User: My starting design is a nanobody (VHH) against a DUF1330 domain-containing protein from Alphaproteobacteria.

Target: MFQMLTCFNLKRGVGLEEFGAALESFISHLRETGLALGGSGVKRRCVETHLDTDRERGHEFFFVMDFRDKAQSDAAFDYLKARTPEGFRRHRAVFSRVRDQVFICWQDA

Nanobody: QVQLVESGGGLVQVGGSLRLSCVVSGSISSPLTIGWYRQAPGKRREMVADIFFGYIENYAGSVKGRFTISRDNAKKTSYLQMNNVKPEDTGVYYCRLNGRLGYWGQGTQVTVSS

Backbone model:
């Protein structure tokens, strides 16, 4: 499995429910076209725990995308670069609503 | 390796326009984010604009409505169109590829004269 964490903040005035709907539409589209396995949905950072030891990252929200392997993630990236209307609209709807985005990818060691 | 070369800087009158270019060369296939930063005399380097995936544009408040970032993937070039320039726009302008490698260009000087 290949997974990608997106860390982000929402732009001013963007509601969480509105963003969650856009993210769900994007993830479902990638799954239905065979370009992803799915994703986690929007998660909010919980700082009220001793387990959260990171003092450098200022992101409030994150989500995880799940891919079968790196090849599937590469195919998804190429699909989005091609700006096919259905992919372009959904990708833009998600990422026009965020700022400060950081991506971290991993697979089995 | 990856290189970034800025060009298009120079002297421009207050209210004028200038277009900066950043050419990306080397073995990187498609950077997610290309950004423009500037360093004014006596100040820290600050973000001016960036463009994510070639079509999601973000701007510093001080330049919003006056500057436009764009990207030509075929030419591997980012542009910063500077319109209605002000004295506070004076500084060295840098392009950067965001990501683990964090590449910077050498910078191009912009000087706004009254």
């Amino acid at each position: 499995m290949f997974q990608m964490l997106t860390c982000f903040n929402l732009k001013r005035g963007v509601g969480l429910e509105e963003f969650g709907a856009a993210l769900e539409s994007f993830i479902s589209h990638l799954r239905e076209t065979g370009l992803a396995l799915g994703g986690s949905g929007v998660k909010r950072r919980c700082v009220e725990t001793h387990l959260d030891t990171d003092r450098e990252r200022g992101h409030e929200f994150f989500f995880v995308m799940d891919f079968r392997d790196k090849a599937q993630s590469d195919a998804a990236f190429d699909y989005l670069k091609a700006r096919t209307p259905e992919g372009f609209r959904r990708h833009r709807a998600v990422f026009s609503r965020v700022r400060d985005q950081v991506f971290i990818c991993w697979q089995d060691a | 390796q990856v290189q970034l070369v800025e060009s298009g800087g120079g002297l421009v009158q207050v209210g004028g326009s200038l277009r900066l270019s950043c050419v990306v060369s080397g073995s990187i296939s498609s950077p997610l984010t290309i950004g423009w930063y500037r360093q004014a005399p006596g100040k820290r380097r600050e973000m001016v604009a960036d463009i994510f995936f070639g079509y999601i544009e973000n701007y510093a408040g001080s330049v919003k409505g006056r500057f436009t970032i764009s990207r030509d993937n075929a030419k591997k070039t980012s542009y910063l169109q500077m319109n209605n320039v002000k004295p506070e726009d004076t500084g060295v302008y840098y392009c950067r590829l965001n990501g683990r490698l964090g590449y910077w260009g050498q910078g191009t000087q912009v000087t706004v004269s009254s």

How does it sit on the target?

Expert: It makes contact mainly through CDR2, against a largely helical surface of aromatic and basic residues. Numbering runs sequentially along each chain, without an antibody scheme. All structures and binding effects here are computed, not measured.

The nanobody's Phe52 lies against target Phe95 and Phe103, and its Phe53 against Phe77, Leu80, Lys81 and His91. Its Tyr55 meets target Arg83, Phe88, His91 and Arg92, and its Ile56 touches Phe95. Hydrogen bonds join its Gly54 to target Arg83, through backbone, and its Asn58 to target Lys11. From CDR1, Leu32 reaches target Phe77 and Phe103.

User: What does the nanobody mutation E57Y do?

Expert: Glu57, in CDR2, only grazes target Lys11. Predicted affinity is higher with tyrosine, so this mutant becomes the best design so far. Tyr57 also just brushes that lysine. Elsewhere, nanobody Ile56 gains target Arg92, and nanobody Leu32 loses target Phe77. The benefit may be indirect, since the tyrosine's own contacts don't explain it.

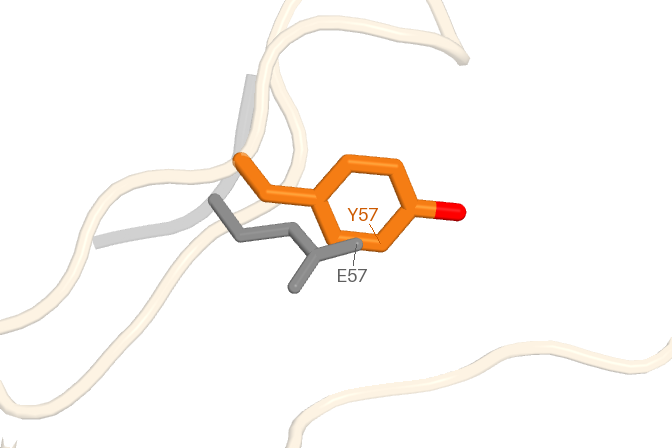
E57Y, with the old side chain gray and the new one orange; target residues, blue in close-ups, are too distant to be drawn here. Throughout, dashed lines are the polar contacts of just the one model drawn; the discussion ignores those that don't recur across predictions.

User: Building on that, what about I56A?

Expert: Ile56 now rests on target Arg92, Phe95 and Ser96, along a helix. The calculation strongly disfavors alanine and finds no reliable pose. A methyl group is probably too small to cover that surface.

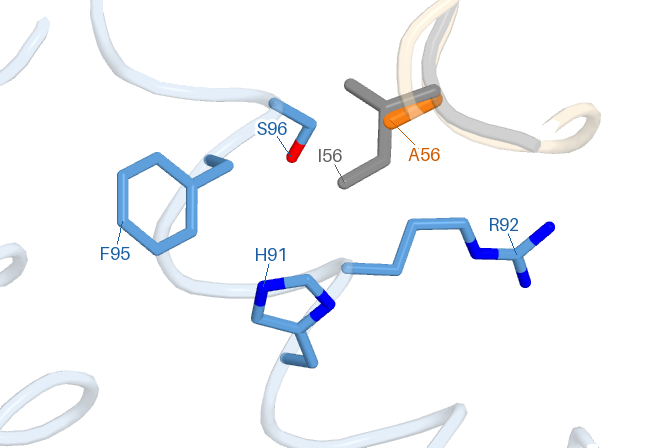
I56A laid onto the earlier design's pose, with target His91, Arg92, Phe95 and Ser96.

User: And F52K+F53W+Y55A?

Expert: These CDR2 rings cover much of the site: Phe52 on target Phe95 and Phe103, Phe53 around target Phe77 and Leu80, and Tyr55 around target Phe88 and His91. Predicted affinity is far lower, and the mutant has no dependable placement. Disrupted aromatic packing is a plausible cause, but no single mutation can be blamed.

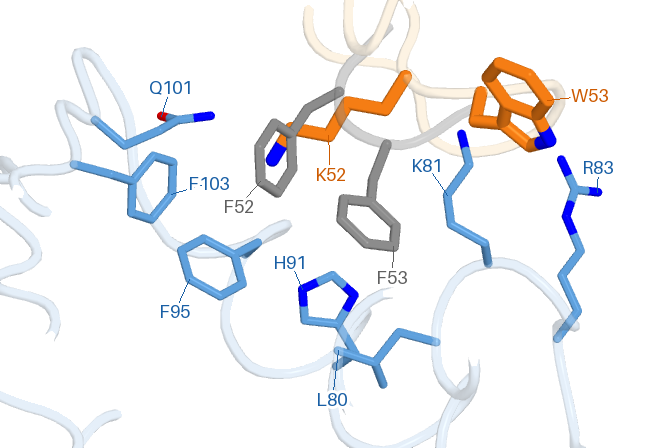
F52K+F53W overlaid on the earlier pose, with target Leu80, Lys81, Arg83, His91, Phe95, Gln101 and Phe103.

User: How does F53L fare?

Expert: Phe53 sits among target Phe77, Leu80, Lys81 and His91. Leucine is heavily disfavored by the calculation. It keeps target Phe77 and Lys81 and adds a backbone hydrogen bond with Arg83, but loses Leu80 and His91. The pose shifts: nanobody Phe52 trades target Phe95 for Phe77, while nanobody Leu32 and Tyr55 come off target Phe103 and Arg83, respectively. Being hydrophobic seems insufficient without the ring's reach.

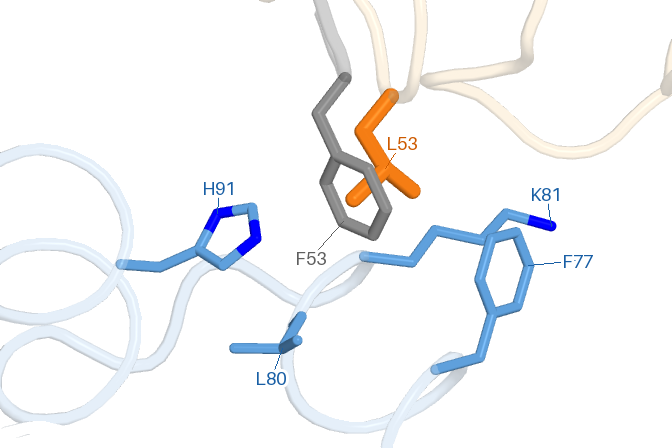
F53L with target Phe77, Leu80, Lys81 and His91.

User: What happens with Y55L?

Expert: Tyr55 lies against target Arg83, Phe88 and Arg92, and hydrogen-bonds to target His91 and the backbone of Leu80. With leucine, predicted affinity is much lower and no clear pose emerges. Its side chain cannot form hydrogen bonds and probably fits this patch less well.

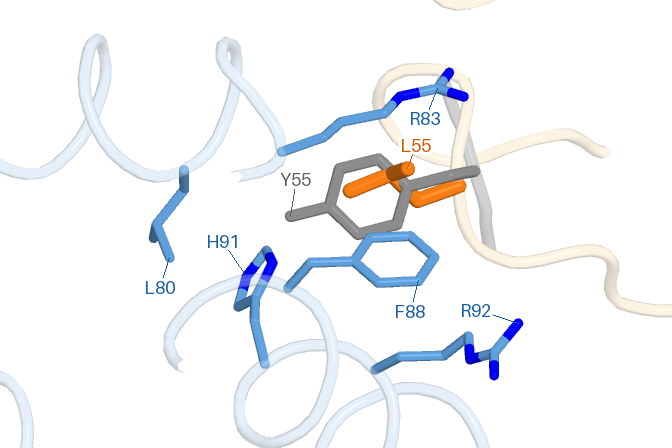
Y55L placed on the earlier pose, with target Leu80, Arg83, Phe88, His91 and Arg92.

User: What about I28V+Y57I+N58D?

Expert: Ile28, in CDR1, has no lasting contact with the target. Tyr57 skims target Lys11, and Asn58 hydrogen-bonds to it. The calculation strongly disfavors this combination. Val28 still makes no regular contact, Ile57 grazes target Lys11, and Asp58 only brushes target Lys11 and Arg99. The lost hydrogen bond may matter, though this mutant alone cannot separate the three mutations.

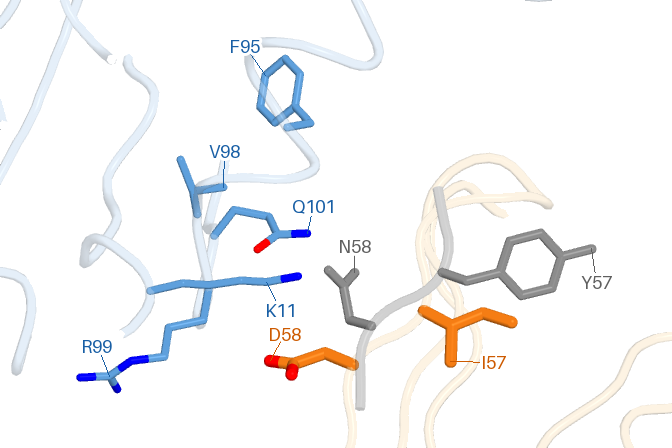
Y57I+N58D with target Lys11, Phe95, Val98, Arg99 and Gln101.

User: And Y55S?

Expert: Tyr55 offers both a ring, against target Arg83, Phe88 and Arg92, and hydrogen bonds to target Leu80 and His91. Serine gives far lower predicted affinity, with no trustworthy pose. It keeps a hydroxyl, but is presumably too short to reach the same partners.

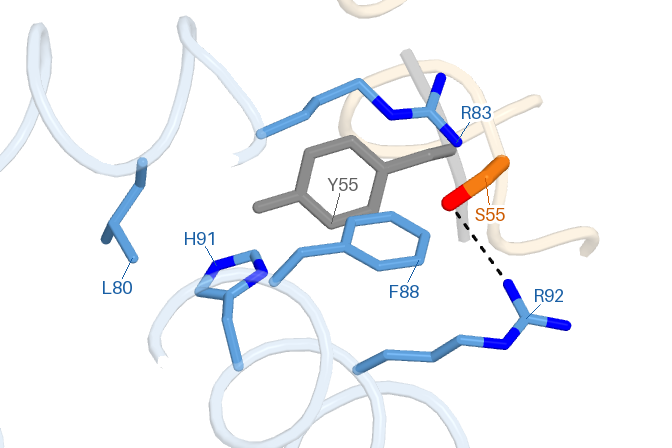
Y55S with target Leu80, Arg83, Phe88, His91 and Arg92.

User: What does Y55R do?

Expert: The same tyrosine has target Arg83 and Arg92 among its neighbors. Arginine is sharply disfavored by the calculation, and the binding geometry is unresolved. Another positive charge is likely unwelcome beside those two.

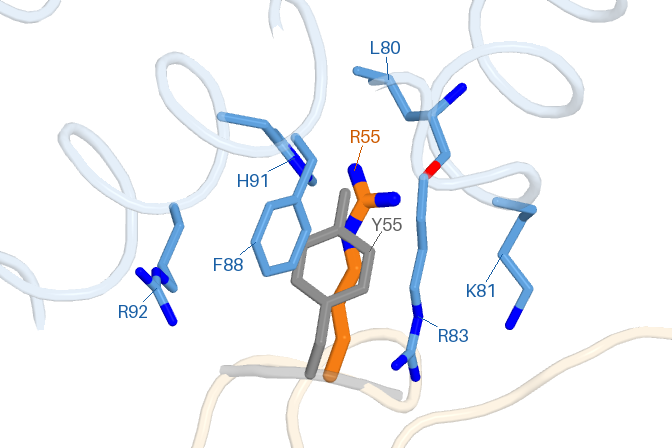
Y55R laid onto the earlier pose, with target Leu80, Lys81, Arg83, Phe88, His91 and Arg92.

User: How about Y57K?

Expert: Tyr57 makes only glancing contact with target Lys11. Predicted affinity is lower with lysine, so tyrosine stays. Lys57 finds no stable partner, although nanobody Phe52 picks up target His91. Repulsion from target Lys11 is possible, but the contacts don't settle the cause.

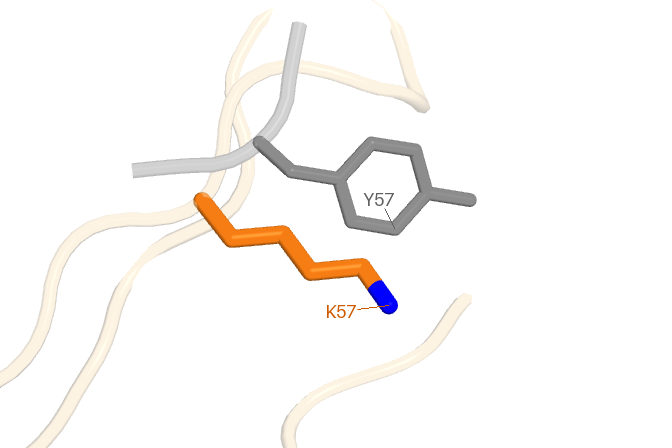
Y57K, with no target residue near enough to be drawn.

User: What happens with F53S?

Expert: Phe53 fills the space between target Phe77, Leu80, Lys81 and His91. The calculation disfavors serine by a wide margin and cannot place the mutant reliably. A small polar side chain probably leaves that largely nonpolar patch uncovered.

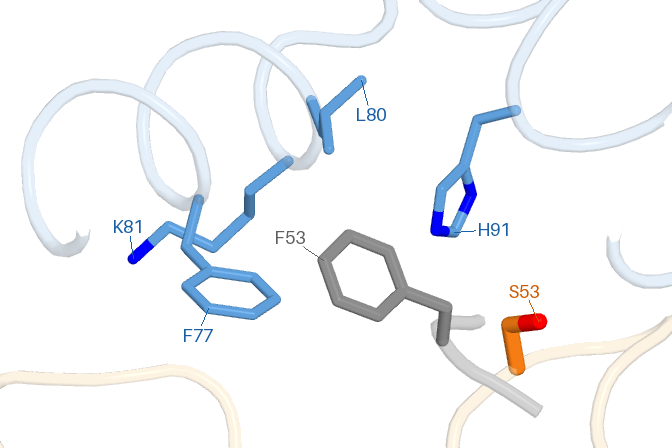
F53S with target Phe77, Leu80, Lys81 and His91.

User: And F53Q?

Expert: This replaces the same ring, beside target Phe77 and Leu80, with a longer polar side chain. Predicted affinity is far lower, again without a convincing pose. A flexible amide apparently cannot stand in for a flat hydrophobic face.

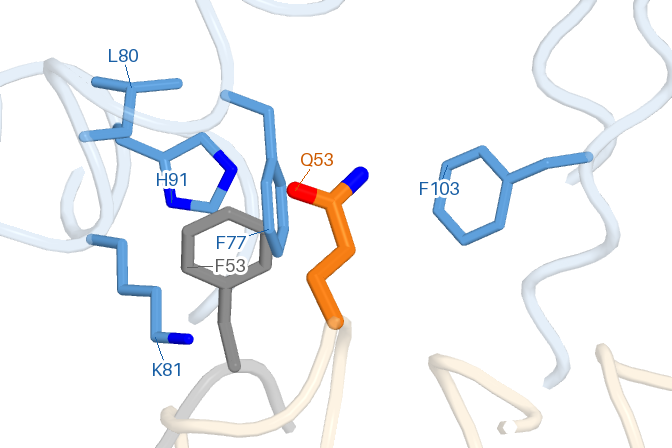
F53Q with target Phe77, Leu80, Lys81, His91 and Phe103.

User: What about N58D?

Expert: Asn58 hydrogen-bonds to Lys11, in a target loop. Aspartate is favored by the calculation, making E57Y+N58D the best design so far. Asp58 lies against target Lys11 and forms salt bridges with both it and target Arg99, so complementary charge is the likely reason.

The same aspartate made no such bridges in I28V+Y57I+N58D. That points to its companion mutations as the problem there, perhaps the adjacent Y57I.

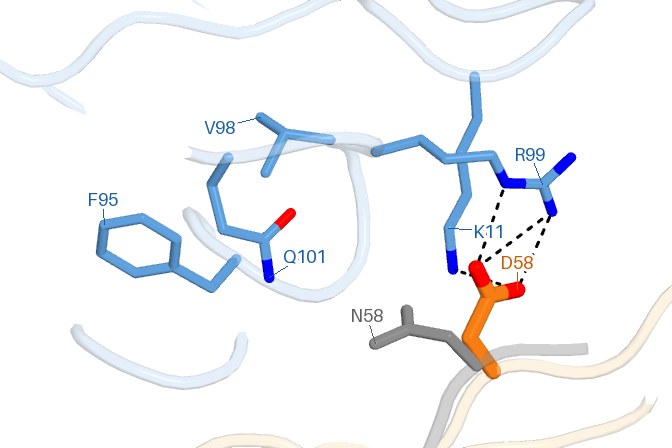
N58D with target Lys11, Phe95, Val98, Arg99 and Gln101.

User: From there, how does F52P fare?

Expert: Phe52 covers target Phe95 on a helix and Phe103 on a strand. Proline leaves predicted affinity much lower and the pose uncertain. It removes the aromatic ring and constrains the backbone, either of which could unsettle CDR2.

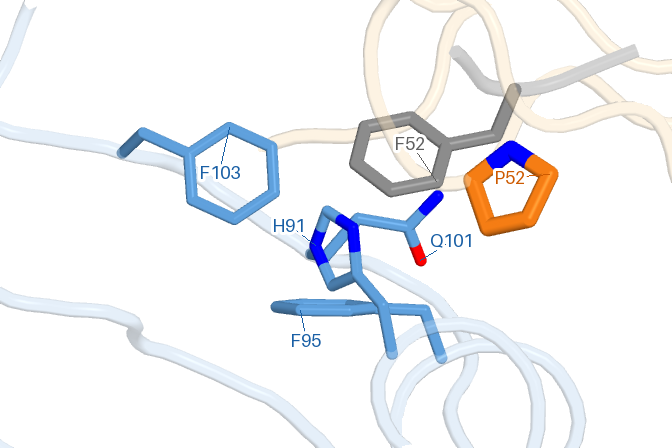
F52P with target His91, Phe95, Gln101 and Phe103.

User: What does S30F do?

Expert: Ser30, in CDR1, has no consistent contact with the target. Predicted affinity is essentially unchanged, so the mutation is not kept. Phe30 does reach target Phe77 and Lys81, but nanobody Phe53 already touches both, which may be why the extra contact adds so little.

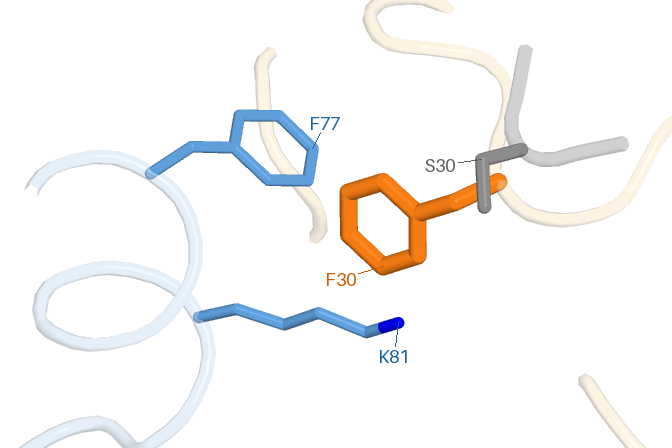
S30F with target Phe77 and Lys81.

User: And Y55D?

Expert: In the best design so far, Tyr55 leans on target Arg83 and Phe88 and hydrogen-bonds to target His91 and the Leu80 backbone. The calculation strongly disfavors aspartate and yields no reliable pose. Negative charge should suit the nearby arginines, but apparently cannot make up for the missing tyrosine.

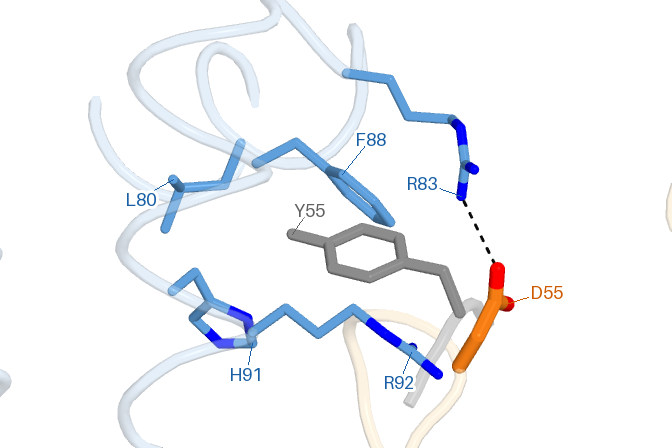
Y55D with target Leu80, Arg83, Phe88, His91 and Arg92.

User: What about G54L+Y55D+G102T?

Expert: Gly54 has just a backbone hydrogen bond with target Arg83, Tyr55 engages target Leu80, Arg83, Phe88 and His91, and Gly102 in CDR3 has no persistent contact. Predicted affinity is higher, and all three mutations are kept.

Leu54 now nestles against target Leu80, Arg83, Phe88 and His91, the tyrosine's former partners. Asp55 forms a salt bridge with target Arg83, and both new residues make backbone hydrogen bonds with target Arg92. Nanobody Phe52 gains target Gln101, while nanobody Ile56 loses a contact with target His91. Thr102 has no regular contact.

Since Y55D alone is strongly disfavored, its effect depends on its companions. Leucine plausibly takes over the packing, freeing position 55 to pair with a charge, although neither G54L nor G102T is assessed alone.

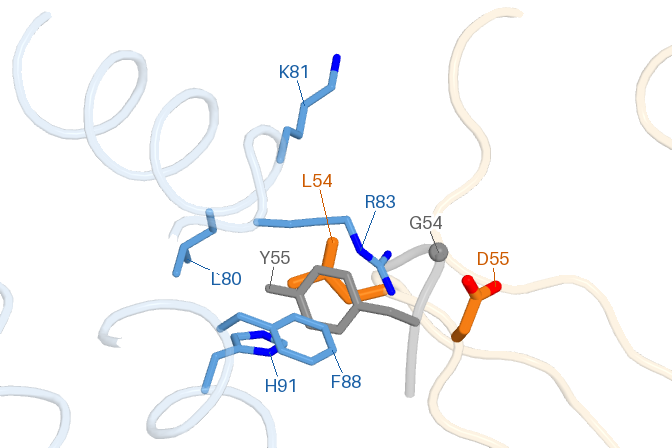
G54L+Y55D with target Leu80, Lys81, Arg83, Phe88 and His91.

User: Which design comes out best overall?

Expert: The one carrying G54L+Y55D+E57Y+N58D+G102T. Its predicted affinity is far higher than the starting design's, with moderate confidence in the modelled interface.

Its sequence is: QVQLVESGGGLVQVGGSLRLSCVVSGSISSPLTIGWYRQAPGKRREMVADIFFLDIYDYAGSVKGRFTISRDNAKKTSYLQMNNVKPEDTGVYYCRLNGRLTYWGQGTQVTVSS

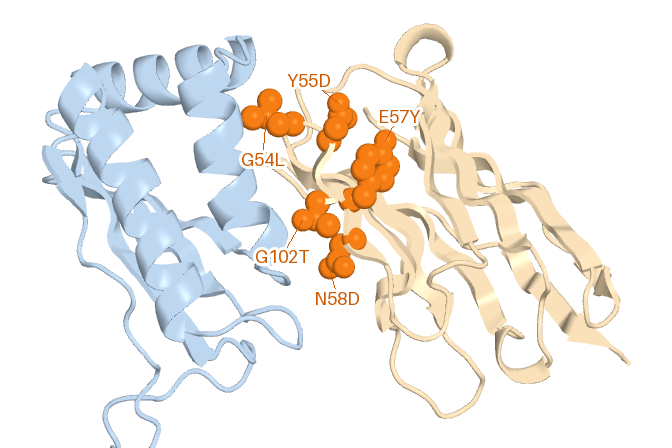
The whole final complex, with the target pale blue, the nanobody pale orange and the side chains that differ from the start as orange spheres.

User: What does this target want from a binder?

Expert: The predictions favor a CDR2 that covers the target's hydrophobic surface and sets acidic side chains beside its basic loop residues. For packing, they favor phenylalanine at 52 against target Phe95 and Phe103, phenylalanine at 53 against target Phe77, Leu80, Lys81 and His91, and a bulky nonpolar residue like isoleucine at 56 over target Phe95. The patch around target Phe88 and His91 also appears to need cover, from either Tyr55 or Leu54 of the nanobody.

For charge, they favor aspartate at 58 between target Lys11 and Arg99. Aspartate at 55, beside target Arg83, is favored only together with G54L+G102T. Tyrosine is preferred to glutamate or lysine at 57, for reasons the contacts leave unclear.

They disfavor proline at 52, smaller or polar residues at 53, alanine at 56, positive charge at 55 or 57, and removing Tyr55 with nothing to take over its packing.